How do you get an antibody to grip a surface made largely of charged and polar side chains? On this penicillinase repressor from Haloferacales, the site runs across helices and strands, with arginines and lysines interspersed with glutamates. Water suits such groups well, so a binder that covers them has to offer something in return.

Target sequence: MTQWTQLGPREREILAVLRRADAPLTARDLLDAVRRRGDEVAYTTVKRTVDRLVEKGLVERDVETHRGTTRHRYRFDVEVARDRLLPAFAAEVREVLGEPAAERLARAVRTERDGDDGGDADVAGARPRHDDY

Starting antibody Fv: VH: QVQLVQSGAEVKKPGASVKVSCKASGYTSTDYYIHWVRQAPGQGLEWMGLINHQIGFTKYAPRLQDRVTMTRDTSTSTVYMELSSLRSEDTAVYYCARLDLGPNYYLDYWGQGTTVTVSS VL: DVVMTQSPLSLPVTLGQPASISCKSSQSLLDDDGDLYLNWFQQRPGQSPRRLIYEGSNRASGVPDRFSGSGSGTDFTLKISRVEAEDVGVYYCMQTLQDHRTFGQGTRLEIK

Folding the sequences together gives this model.
Amino acid sequence: MTQWTQLGPREREILAVLRRADAPLTARDLLDAVRRRGDEVAYTTVKRTVDRLVEKGLVERDVETHRGTTRHRYRFDVEVARDRLLPAFAAEVREVLGEPAAERLARAVRTERDGDDGGDADVAGARPRHDDY
Amino acid sequence: QVQLVQSGAEVKKPGASVKVSCKASGYTSTDYYIHWVRQAPGQGLEWMGLINHQIGFTKYAPRLQDRVTMTRDTSTSTVYMELSSLRSEDTAVYYCARLDLGPNYYLDYWGQGTTVTVSS
Amino acid sequence: DVVMTQSPLSLPVTLGQPASISCKSSQSLLDDDGDLYLNWFQQRPGQSPRRLIYEGSNRASGVPDRFSGSGSGTDFTLKISRVEAEDVGVYYCMQTLQDHRTFGQGTRLEIK
């Protein structure tokens, strides 16, 4: 069973908050954001949920020391998460459906991303992956 | 009930490698870290590293990172720890453990331990 | 790395008497949200370790209430209010502030 398909509603909500944030957030910041959307939730629920997202490889957690105070700050960098998760997902597709399916999936993902990037790309056929920004 | 079952005892010569397996059985999620912890005879616990069972992300203790490799096989719910260039001080019991807090926030699960003996 | 230092390393105790084990960290394990990144583990003779205390003071499932954890910042204490024969073993503190976990040296509790 893949981690990709097993995100609960709370996990998805926290990821959305982190994705839209301009800077890394504390667990308290996350709690405040969730409560502003109308959800009544305990701090410990938010804290444990975001720490599980770190364990799943989706969220990064930094330890900072500021004037003798230690704090965790959380961020969701889609590029980093993608780079961790896609190889594992592709390996699972390859194992279950074979190498041709994994190659087709990889090509389809690249073509959609490249099209979104420029709006006018698009030549039939795959574009090289090393055209990252 | 969740269980972590490890491979059997190993006897190795200095300079060899050892690969210990840890299989999760029972009802488990594959989205937790698996930690590896070793204990030399009469000594304390030493954390070796962790692996995310599902995606293969790893973090190793700095003093072991040049010799340790952790891998996984999601189809069998098994993780592996390989330690290379073995020395006599690597003689220890090696444990795998799920130390994440899961639905019962305060539960942990440990394998039974695998004795690795490094001797000439 | 966060260094964890336990004292005493050996603790002989009379049955029914209290026991106290100290753990000190090289940096604060209390964050500015008030979370403590300190756990205690017990290893009975011949057994795998098990968690006793998480987040500084919370007892893990199935842990008797004679075990309690306290402390904050860099100084932590595990107390056993009345030592029983089954409490013989080695006790470890562990920090979870960093992904690179570190244990204290262990405190061997024995009945004298």
């Amino acid at each position: 069973m893949t981690q990709w398909t097993q995100l609960g509603p709370r996990e998805r909500e926290i990821l959305a908050v982190l994705r839209r944030a301009d800077a890394p957030l504390t667990a308290r910041d996350l709690l405040d954001a969730v409560r502003r959307r109308g959800d009544e939730v305990a701090y410990t629920t938010v804290k444990r949920t975001v720490d599980r997202l770190v364990e799943k490889g989706l969220v990064e957690r930094d330890v900072e020391t500021h004037r003798g105070t230690t704090r965790h700050r959380y961020r969701f960098d889609v590029e980093v998460a993608r780079d961790r998760l896609l190889p594992a997902f592709a390996a699972e597709v390859r194992e279950v459906l074979g190498e041709p399916a994994a190659e087709r999936l990889a090509r389809a993902v690249r073509t959609e991303r490249d099209g979104d990037d420029g709006g006018d790309a698009d030549v039939a056929g795959a574009r090289p992956r090393h055209d990252d920004y | 009930q969740v269980q972590l079952v490890q491979s059997g005892a190993e006897v190795k010569k200095p300079g060899a490698s050892v690969k210990v397996s840890c299989k999760a059985s029972g009802y488990t999620s594959t989205d937790y870290y698996i930690h590896w912890v070793r204990q030399a005879p009469g000594q304390g616990l030493e954390w070796m590293g962790l692996i995310n069972h599902q995606i293969g992300f790893t973090k190793y203790a700095p003093r072991l990172q040049d010799r340790v490799t952790m891998t996984r096989d999601t189809s069998t719910s098994t993780v592996y720890m390989e330690l290379s260039s073995l020395r006599s001080e690597d003689t220890a019991v090696y444990y795998c453990a799920r130390l994440d807090l899961g639905p019962n926030y305060y539960l942990d699960y440990w394998g039974q331990g695998t004795t690795v003996t490094v001797s000439s | 790395d966060v260094v964890m230092t336990q004292s005493p390393l050996s603790l002989p105790v009379t049955l029914g008497q209290p026991a106290s084990i100290s753990c000190k960290s090289s940096q604060s394990l209390l964050d500015d949200d008030g979370d403590l990144y300190l756990n205690w583990f017990q290893q009975r003779p011949g057994q795998s370790p098990r968690r006793l205390i998480y987040e500084g003071s919370n007892r893990a499932s199935g842990v008797p209430d004679r075990f309690s954890g306290s402390g904050s910042g860099t100084d932590f204490t595990l107390k056993i209010s009345r030592v029983e024969a089954e409490d013989v073993g080695v006790y470890y503190c562990m920090q979870t502030l960093q992904d690179h976990r570190t244990f204290g040296q262990g405190t061997r509790l024995e009945i004298k």

Nothing here is measured experimentally; structures and binding effects alike are computational predictions. H: and L: mark the antibody's heavy and light chains, each numbered sequentially, and residues without a prefix belong to the target. Each candidate is built from, and compared with, the best design so far, the incumbent.

Candidate 1 makes the change L:D33Q in CDR-L1, where the aspartate rests against Y43. It is predicted to impair binding, so the start remains the incumbent. The calculation cannot place this variant reliably. Losing a negative charge near R28 may matter, but there are no trustworthy new contacts to check that against.

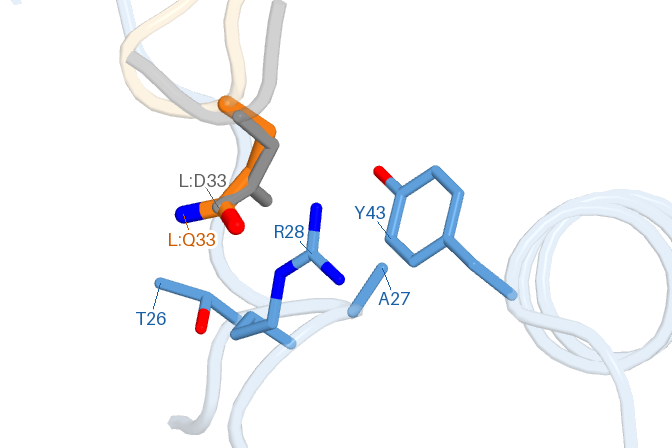
L:D33Q is overlaid on the earlier pose near T26, A27, R28 and Y43, with the old side chain gray, the new one orange and the target's residues blue. Only one of the repeated predictions is pictured each time, with dashes for its possible hydrogen bonds; some don't hold up in repeat predictions, and the text doesn't count them.

Candidate 2 pairs H:P103D in CDR-H3 with L:L30V in CDR-L1. The proline has no consistent target contact, and the leucine only grazes T70. Predicted affinity increases, and both changes are carried forward. H:D103 forms a salt bridge with R52, while L:V30 stays at the margin of T70. Elsewhere, L:D33 gains a bridge to R28 and H:D31 loses its bridge to K56. Giving R52 another acidic partner is a plausible explanation, though neither change is tested alone.

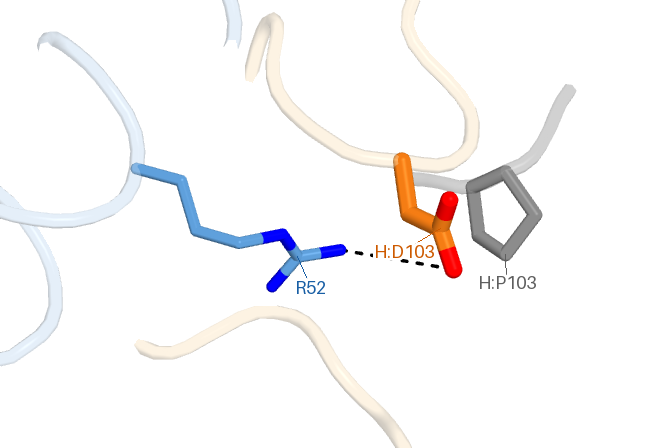
H:P103D is shown beside R52.

Candidate 3 tries H:Y33T in CDR-H1, replacing a ring that lies against E55. The calculation favors it, and it becomes the incumbent. The threonine hydrogen-bonds to E55, H:D31 regains its salt bridge with K56, and H:N52 trades a bond to the E55 backbone for contact with K56. A short hydroxyl side chain probably suits this glutamate better than a bulky ring, and may let its neighbors settle around K56.

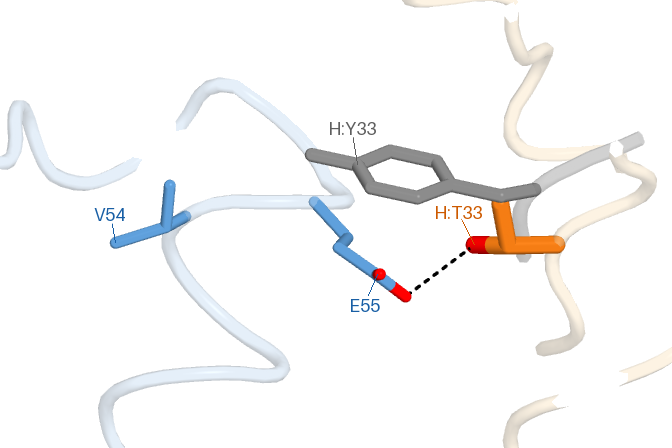
H:Y33T is shown with V54 and E55.

Candidate 4 combines H:L50D in CDR-H2 with L:D35S in CDR-L1. The leucine just brushes E55, whereas the aspartate sits against Y43 and hydrogen-bonds to it. The pair scores below the incumbent. Neither new residue holds a target contact, and H:I55 slips away from L58 and R84. Serine may be too short to reach Y43, and an added acid near E55 could also be costly.

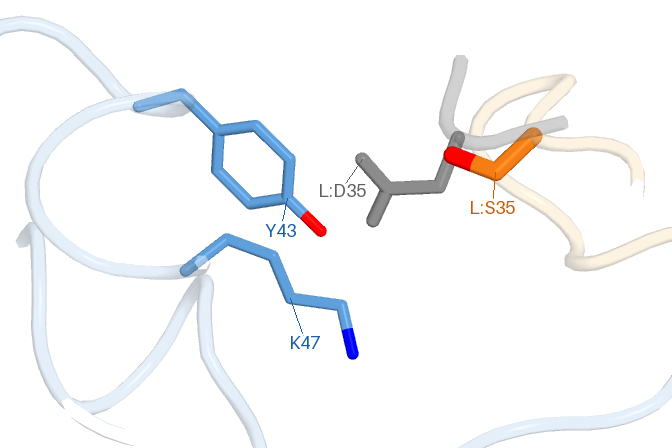
L:D35S is shown with Y43 and K47.

Candidate 5 brings H:N52L to CDR-H2 and L:L97V to CDR-L3. The asparagine contacts K56; the leucine lies against V63 and T70 while its backbone bonds to H72. The result is a large predicted loss. H:L52 only skims V54, E55 and G57, and H:I55 loses K56 and L58. L:V97 keeps T70 and the backbone bond but falls short of V63. Packing appears to loosen on both chains at once.

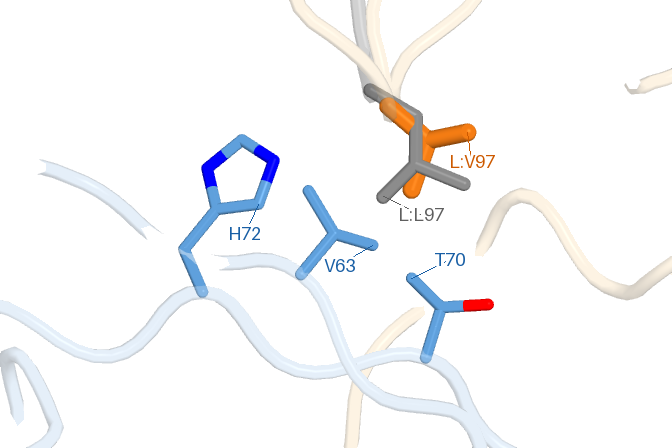
L:L97V is shown with V63, T70 and H72.

Candidate 6 carries L:D31Y in CDR-L1 and L:Q98D in CDR-L3. The original aspartate lies along R71, and the glutamine hardly reaches R61. The calculation strongly disfavors it. Yet the tyrosine contacts K47, T70, R71 and H72 and hydrogen-bonds to H72, while L:D98 remains peripheral. These richer contacts do not explain the result. One possibility is that a negative charge between K47 and R71 is worth more than the ring's added surface.

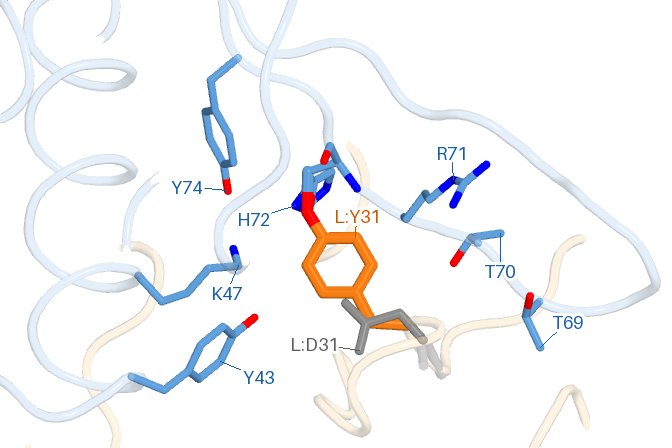
L:D31Y is shown among target residues including K47, T70, R71 and H72.

Candidate 7 makes two CDR-H2 changes, H:N52V and H:I55L. Both old residues touch K56, and the isoleucine also reaches L58 and R84. Predicted affinity decreases sharply. The valine stays against K56, but the leucine moves to G57 and L85, and nearby H:F57 loses K56 and G57. The loop's fit seems sensitive to side-chain shape, to the loss of the polar amide, or to both.

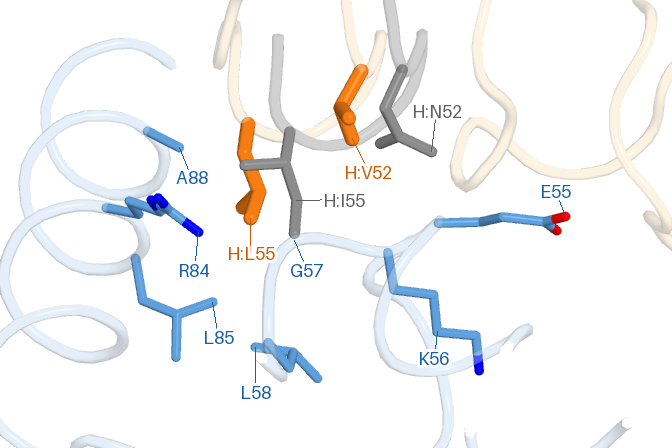
H:N52V and H:I55L are shown with target residues including K56, G57, L58, R84 and L85.

Candidate 8 replaces an aspartate on each chain, through H:D31H and L:D31N. In CDR-H1, H:D31 forms salt bridges with R52 and K56, although it also sits near the like-charged E11. L:D31 contacts R71. This candidate scores far below the incumbent. The histidine touches K56 but makes neither bridge, and the asparagine has only glancing contact with Y43, T70 and R71. Any relief from repulsion by E11 is apparently outweighed by removing two acids from basic surroundings.

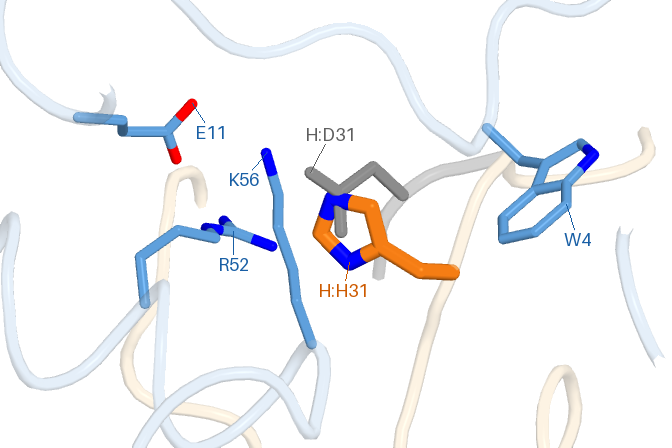
H:D31H is shown with W4, E11, R52 and K56.

Candidate 9 joins H:F57W in CDR-H2 to H:D100Y in CDR-H3. The phenylalanine covers E55, K56, G57 and R84, and the aspartate sits near the negative charge of E55. Together they are predicted to impair binding. Tryptophan covers the same residues, tyrosine rests on E55, and H:H35 gains a hydrogen bond to that glutamate. Nothing in these contacts accounts for the loss, although two larger side chains might be hard to accommodate.

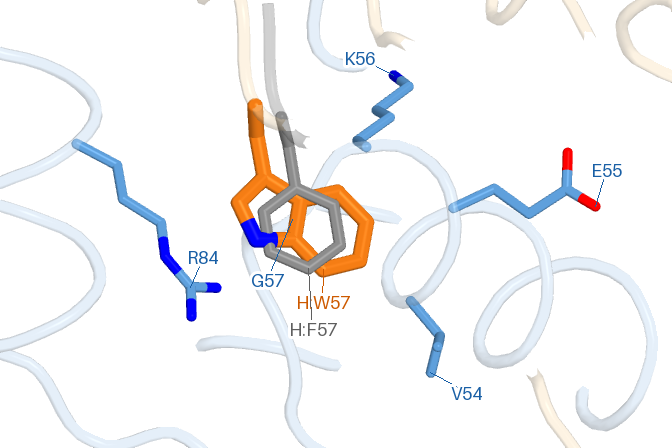
H:F57W is shown with V54, E55, K56, G57 and R84.

Candidate 10 has H:H35R in CDR-H1 and H:Y105Q in CDR-H3. The histidine is at the fringe of E55, and the tyrosine leans on R48. Predicted affinity is essentially unchanged, so the incumbent stays. The arginine makes a salt bridge with E55, while the glutamine finds no lasting partner. A gain at one position may cancel a loss at the other, or both effects may be small.

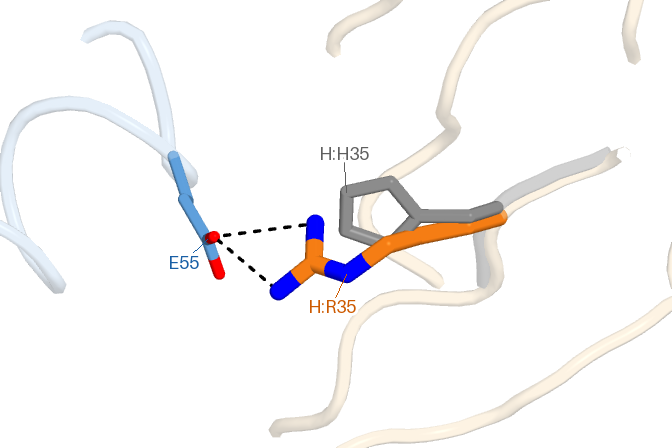
H:H35R is shown beside E55.

Candidate 11 alters adjacent CDR-L1 residues with L:L36I and L:Y37R. The leucine has no regular target contact; the tyrosine touches K47 and H72 and hydrogen-bonds to K47. This is a predicted gain, and both changes join the incumbent. L:I36 still has no partner, but L:R37 keeps H72 and hydrogen-bonds to both the side chain and backbone of T70. Arginine's reach and hydrogen-bond donors may compensate for its closeness to K47 and for a lost bridge between L:D32 and R71. An indirect contribution from the isoleucine cannot be excluded.

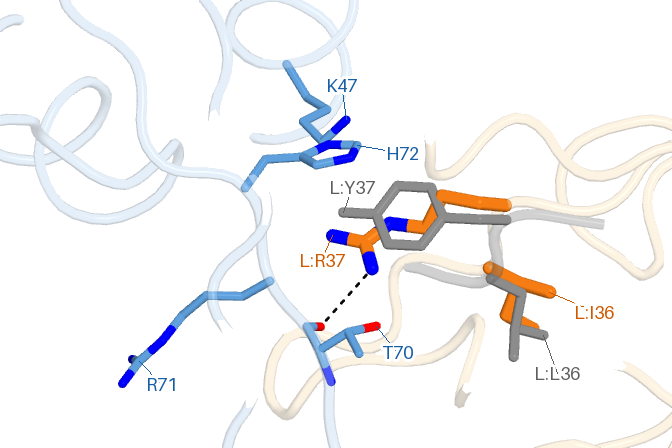
L:L36I and L:Y37R are shown with K47, T70, R71 and H72.

Candidate 12 combines H:T33V with H:F57S. In the current incumbent the threonine only brushes E55, while the phenylalanine still spans E55, K56, G57 and R84. The pair is strongly disfavored by the calculation, which finds no dependable binding arrangement. Removing the threonine's hydroxyl and the broad ring may undermine the fit around E55, but that is an inference from the old contacts alone.

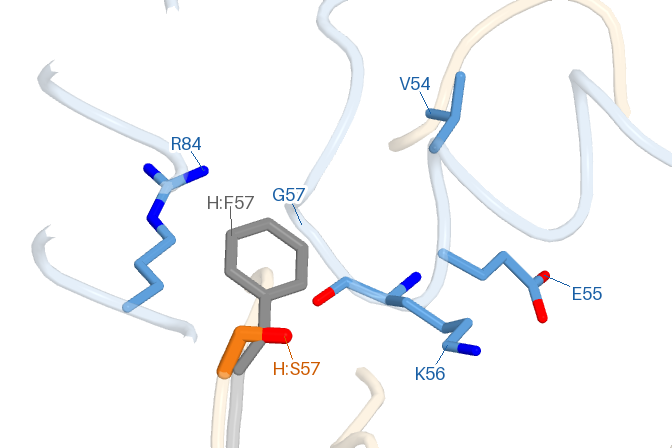
H:F57S is overlaid on the earlier pose beside V54, E55, K56, G57 and R84.

Candidate 13 introduces L:D35N and, in CDR-L3, L:T96F. The aspartate hydrogen-bonds to Y43 and lies against K47, and the threonine makes faint contact with R61 and H72. Predicted affinity decreases greatly, and the modelled complex is too uncertain to read contacts from. Neutralizing an acid beside K47 could be responsible, as could putting a large ring in a small residue's place.

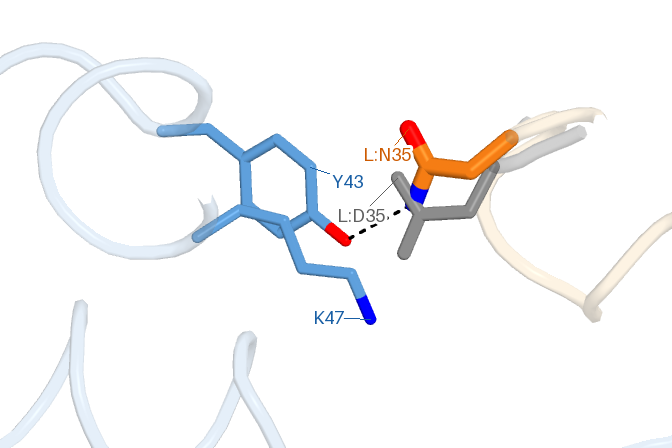
L:D35N is shown with Y43 and K47.

Candidate 14 makes the single change H:Q54K, at a CDR-H2 position that touches T5. It scores far below the incumbent. The lysine lies along Q3 and W4 and hydrogen-bonds to the Q3 backbone, so its contacts offer no clear cause. Extra positive charge in the neighborhood of K56 is one possibility. Whatever the mechanism, this predicted loss can be assigned to one change.

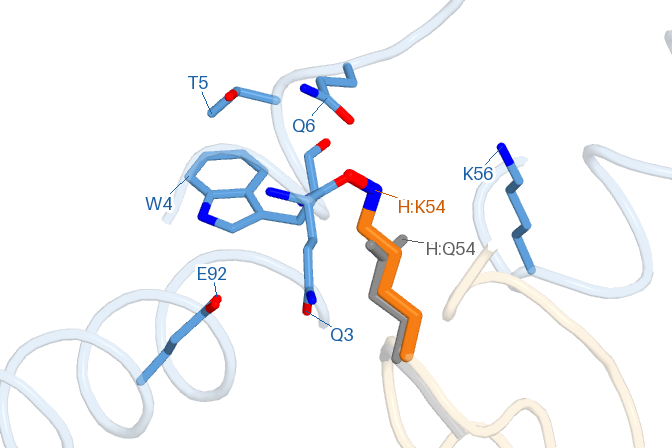
H:Q54K is shown with Q3, W4, T5, Q6, K56 and E92.

Candidate 15 couples the reversion L:R37Y with L:L97Y. The arginine bonds to T70 and touches H72, and the leucine contacts V63, T70 and H72. The outcome is a predicted loss. L:Y37 hydrogen-bonds to K47 and H72, while L:Y97 keeps the leucine's partners and adds bonds to R61, T70 and the R71 backbone. However, L:S28 and L:V30 lose their backbone bonds to T70, which suggests that keeping CDR-L1 seated on this strand matters more than the added bonds.

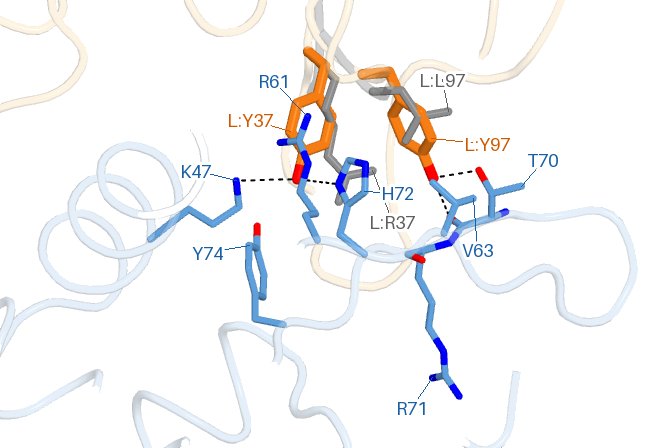
L:R37Y and L:L97Y are shown with target residues including K47, R61, V63, T70 and H72.

Candidate 16 puts H:L107F in CDR-H3 alongside L:L97V. H:L107 has no persistent target contact, while L:L97 rests on V63, T70 and H72. The calculation disfavors the pair. The phenylalanine finds no partner either, the valine again misses V63, and L:R37 loses its bond to the T70 backbone. Both candidates containing L:V97 point to a need for leucine's length, though each includes a second change.

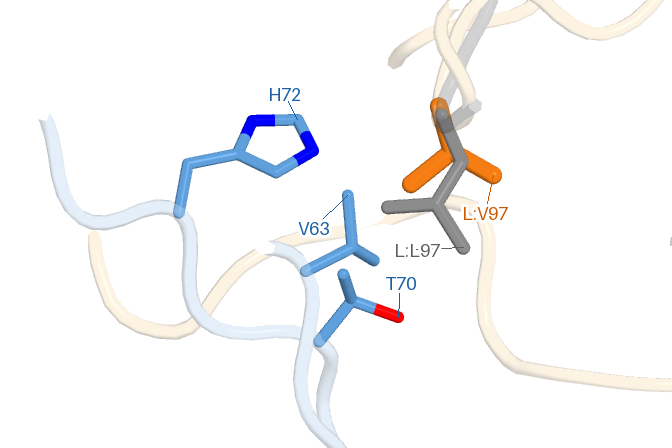
L:L97V is shown beside V63, T70 and H72.

Candidate 17 pairs H:F57S with L:V30Y. The phenylalanine covers E55 through G57 and R84, and the valine shares a backbone-to-backbone hydrogen bond with T70. It scores below the incumbent. The serine bonds to the backbones of E55 and K56, while the tyrosine keeps the T70 bond and adds contact with T69. These additions probably fail to replace the packing of the phenylalanine ring.

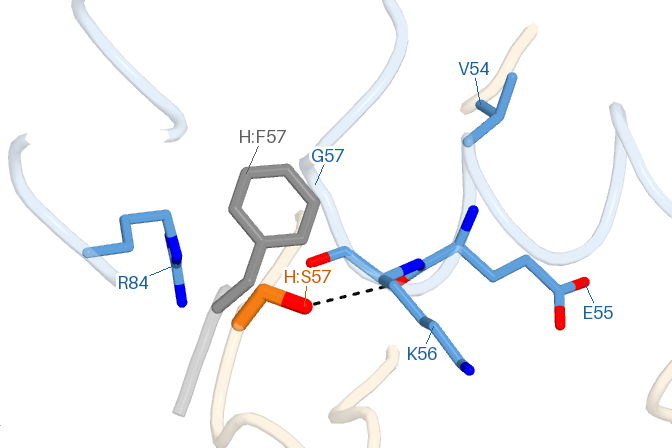
H:F57S is shown with V54, E55, K56, G57 and R84.

The best design overall is candidate 11, which carries H:Y33T, H:P103D, L:L30V, L:L36I and L:Y37R. It scores far above the start, and its interface is predicted with moderate confidence.

Its sequence: VH: QVQLVQSGAEVKKPGASVKVSCKASGYTSTDYTIHWVRQAPGQGLEWMGLINHQIGFTKYAPRLQDRVTMTRDTSTSTVYMELSSLRSEDTAVYYCARLDLGDNYYLDYWGQGTTVTVSS VL: DVVMTQSPLSLPVTLGQPASISCKSSQSLVDDDGDIRLNWFQQRPGQSPRRLIYEGSNRASGVPDRFSGSGSGTDFTLKISRVEAEDVGVYYCMQTLQDHRTFGQGTRLEIK

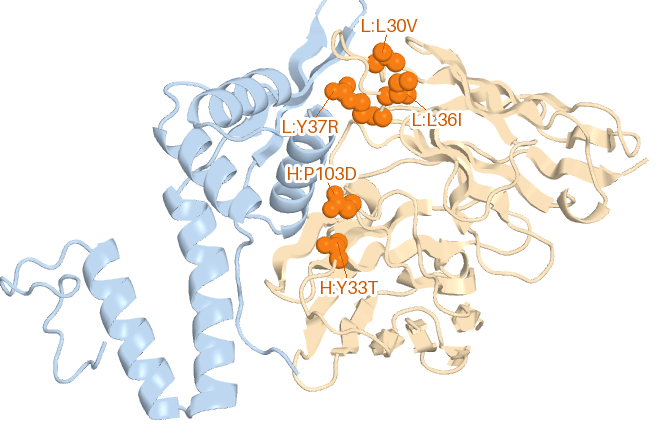
The whole final complex is shown with the target pale blue, the binder pale orange and the side chains that differ from the start as orange spheres.

For this target, the predictions favor acids facing the basic residues: H:D31 with R52 and K56, L:D33 with R28, L:D35 at Y43 and K47, and L:D31 beside R71. Every candidate that replaces one of these is disfavored, usually with another change present. L:E55 and L:D99 add modelled bridges to R48 and R61, but are never varied.

Around target residues E55 to G57, the calculation prefers a small polar H:T33, with H:N52, H:I55 and the ring of H:F57 fitted against K56, the latter two also reaching R84. Along the strands, it prefers a long hydrogen-bond donor, L:R37, at T70, a leucine at L:97 that reaches V63, and a CDR-L1 backbone bonded to T70. H:D103 belongs to the favored set too, although neither its bridge to R52 nor the H:T33 bond to E55 persists in the final model.

The predictions argue against lysine in place of H:Q54 and, less directly, against hydrophobic replacements for H:N52 or shrinking H:F57 and L:L97. They also discourage adding aromatic bulk just to collect contacts, since several candidates gain interactions that way and still lose predicted affinity.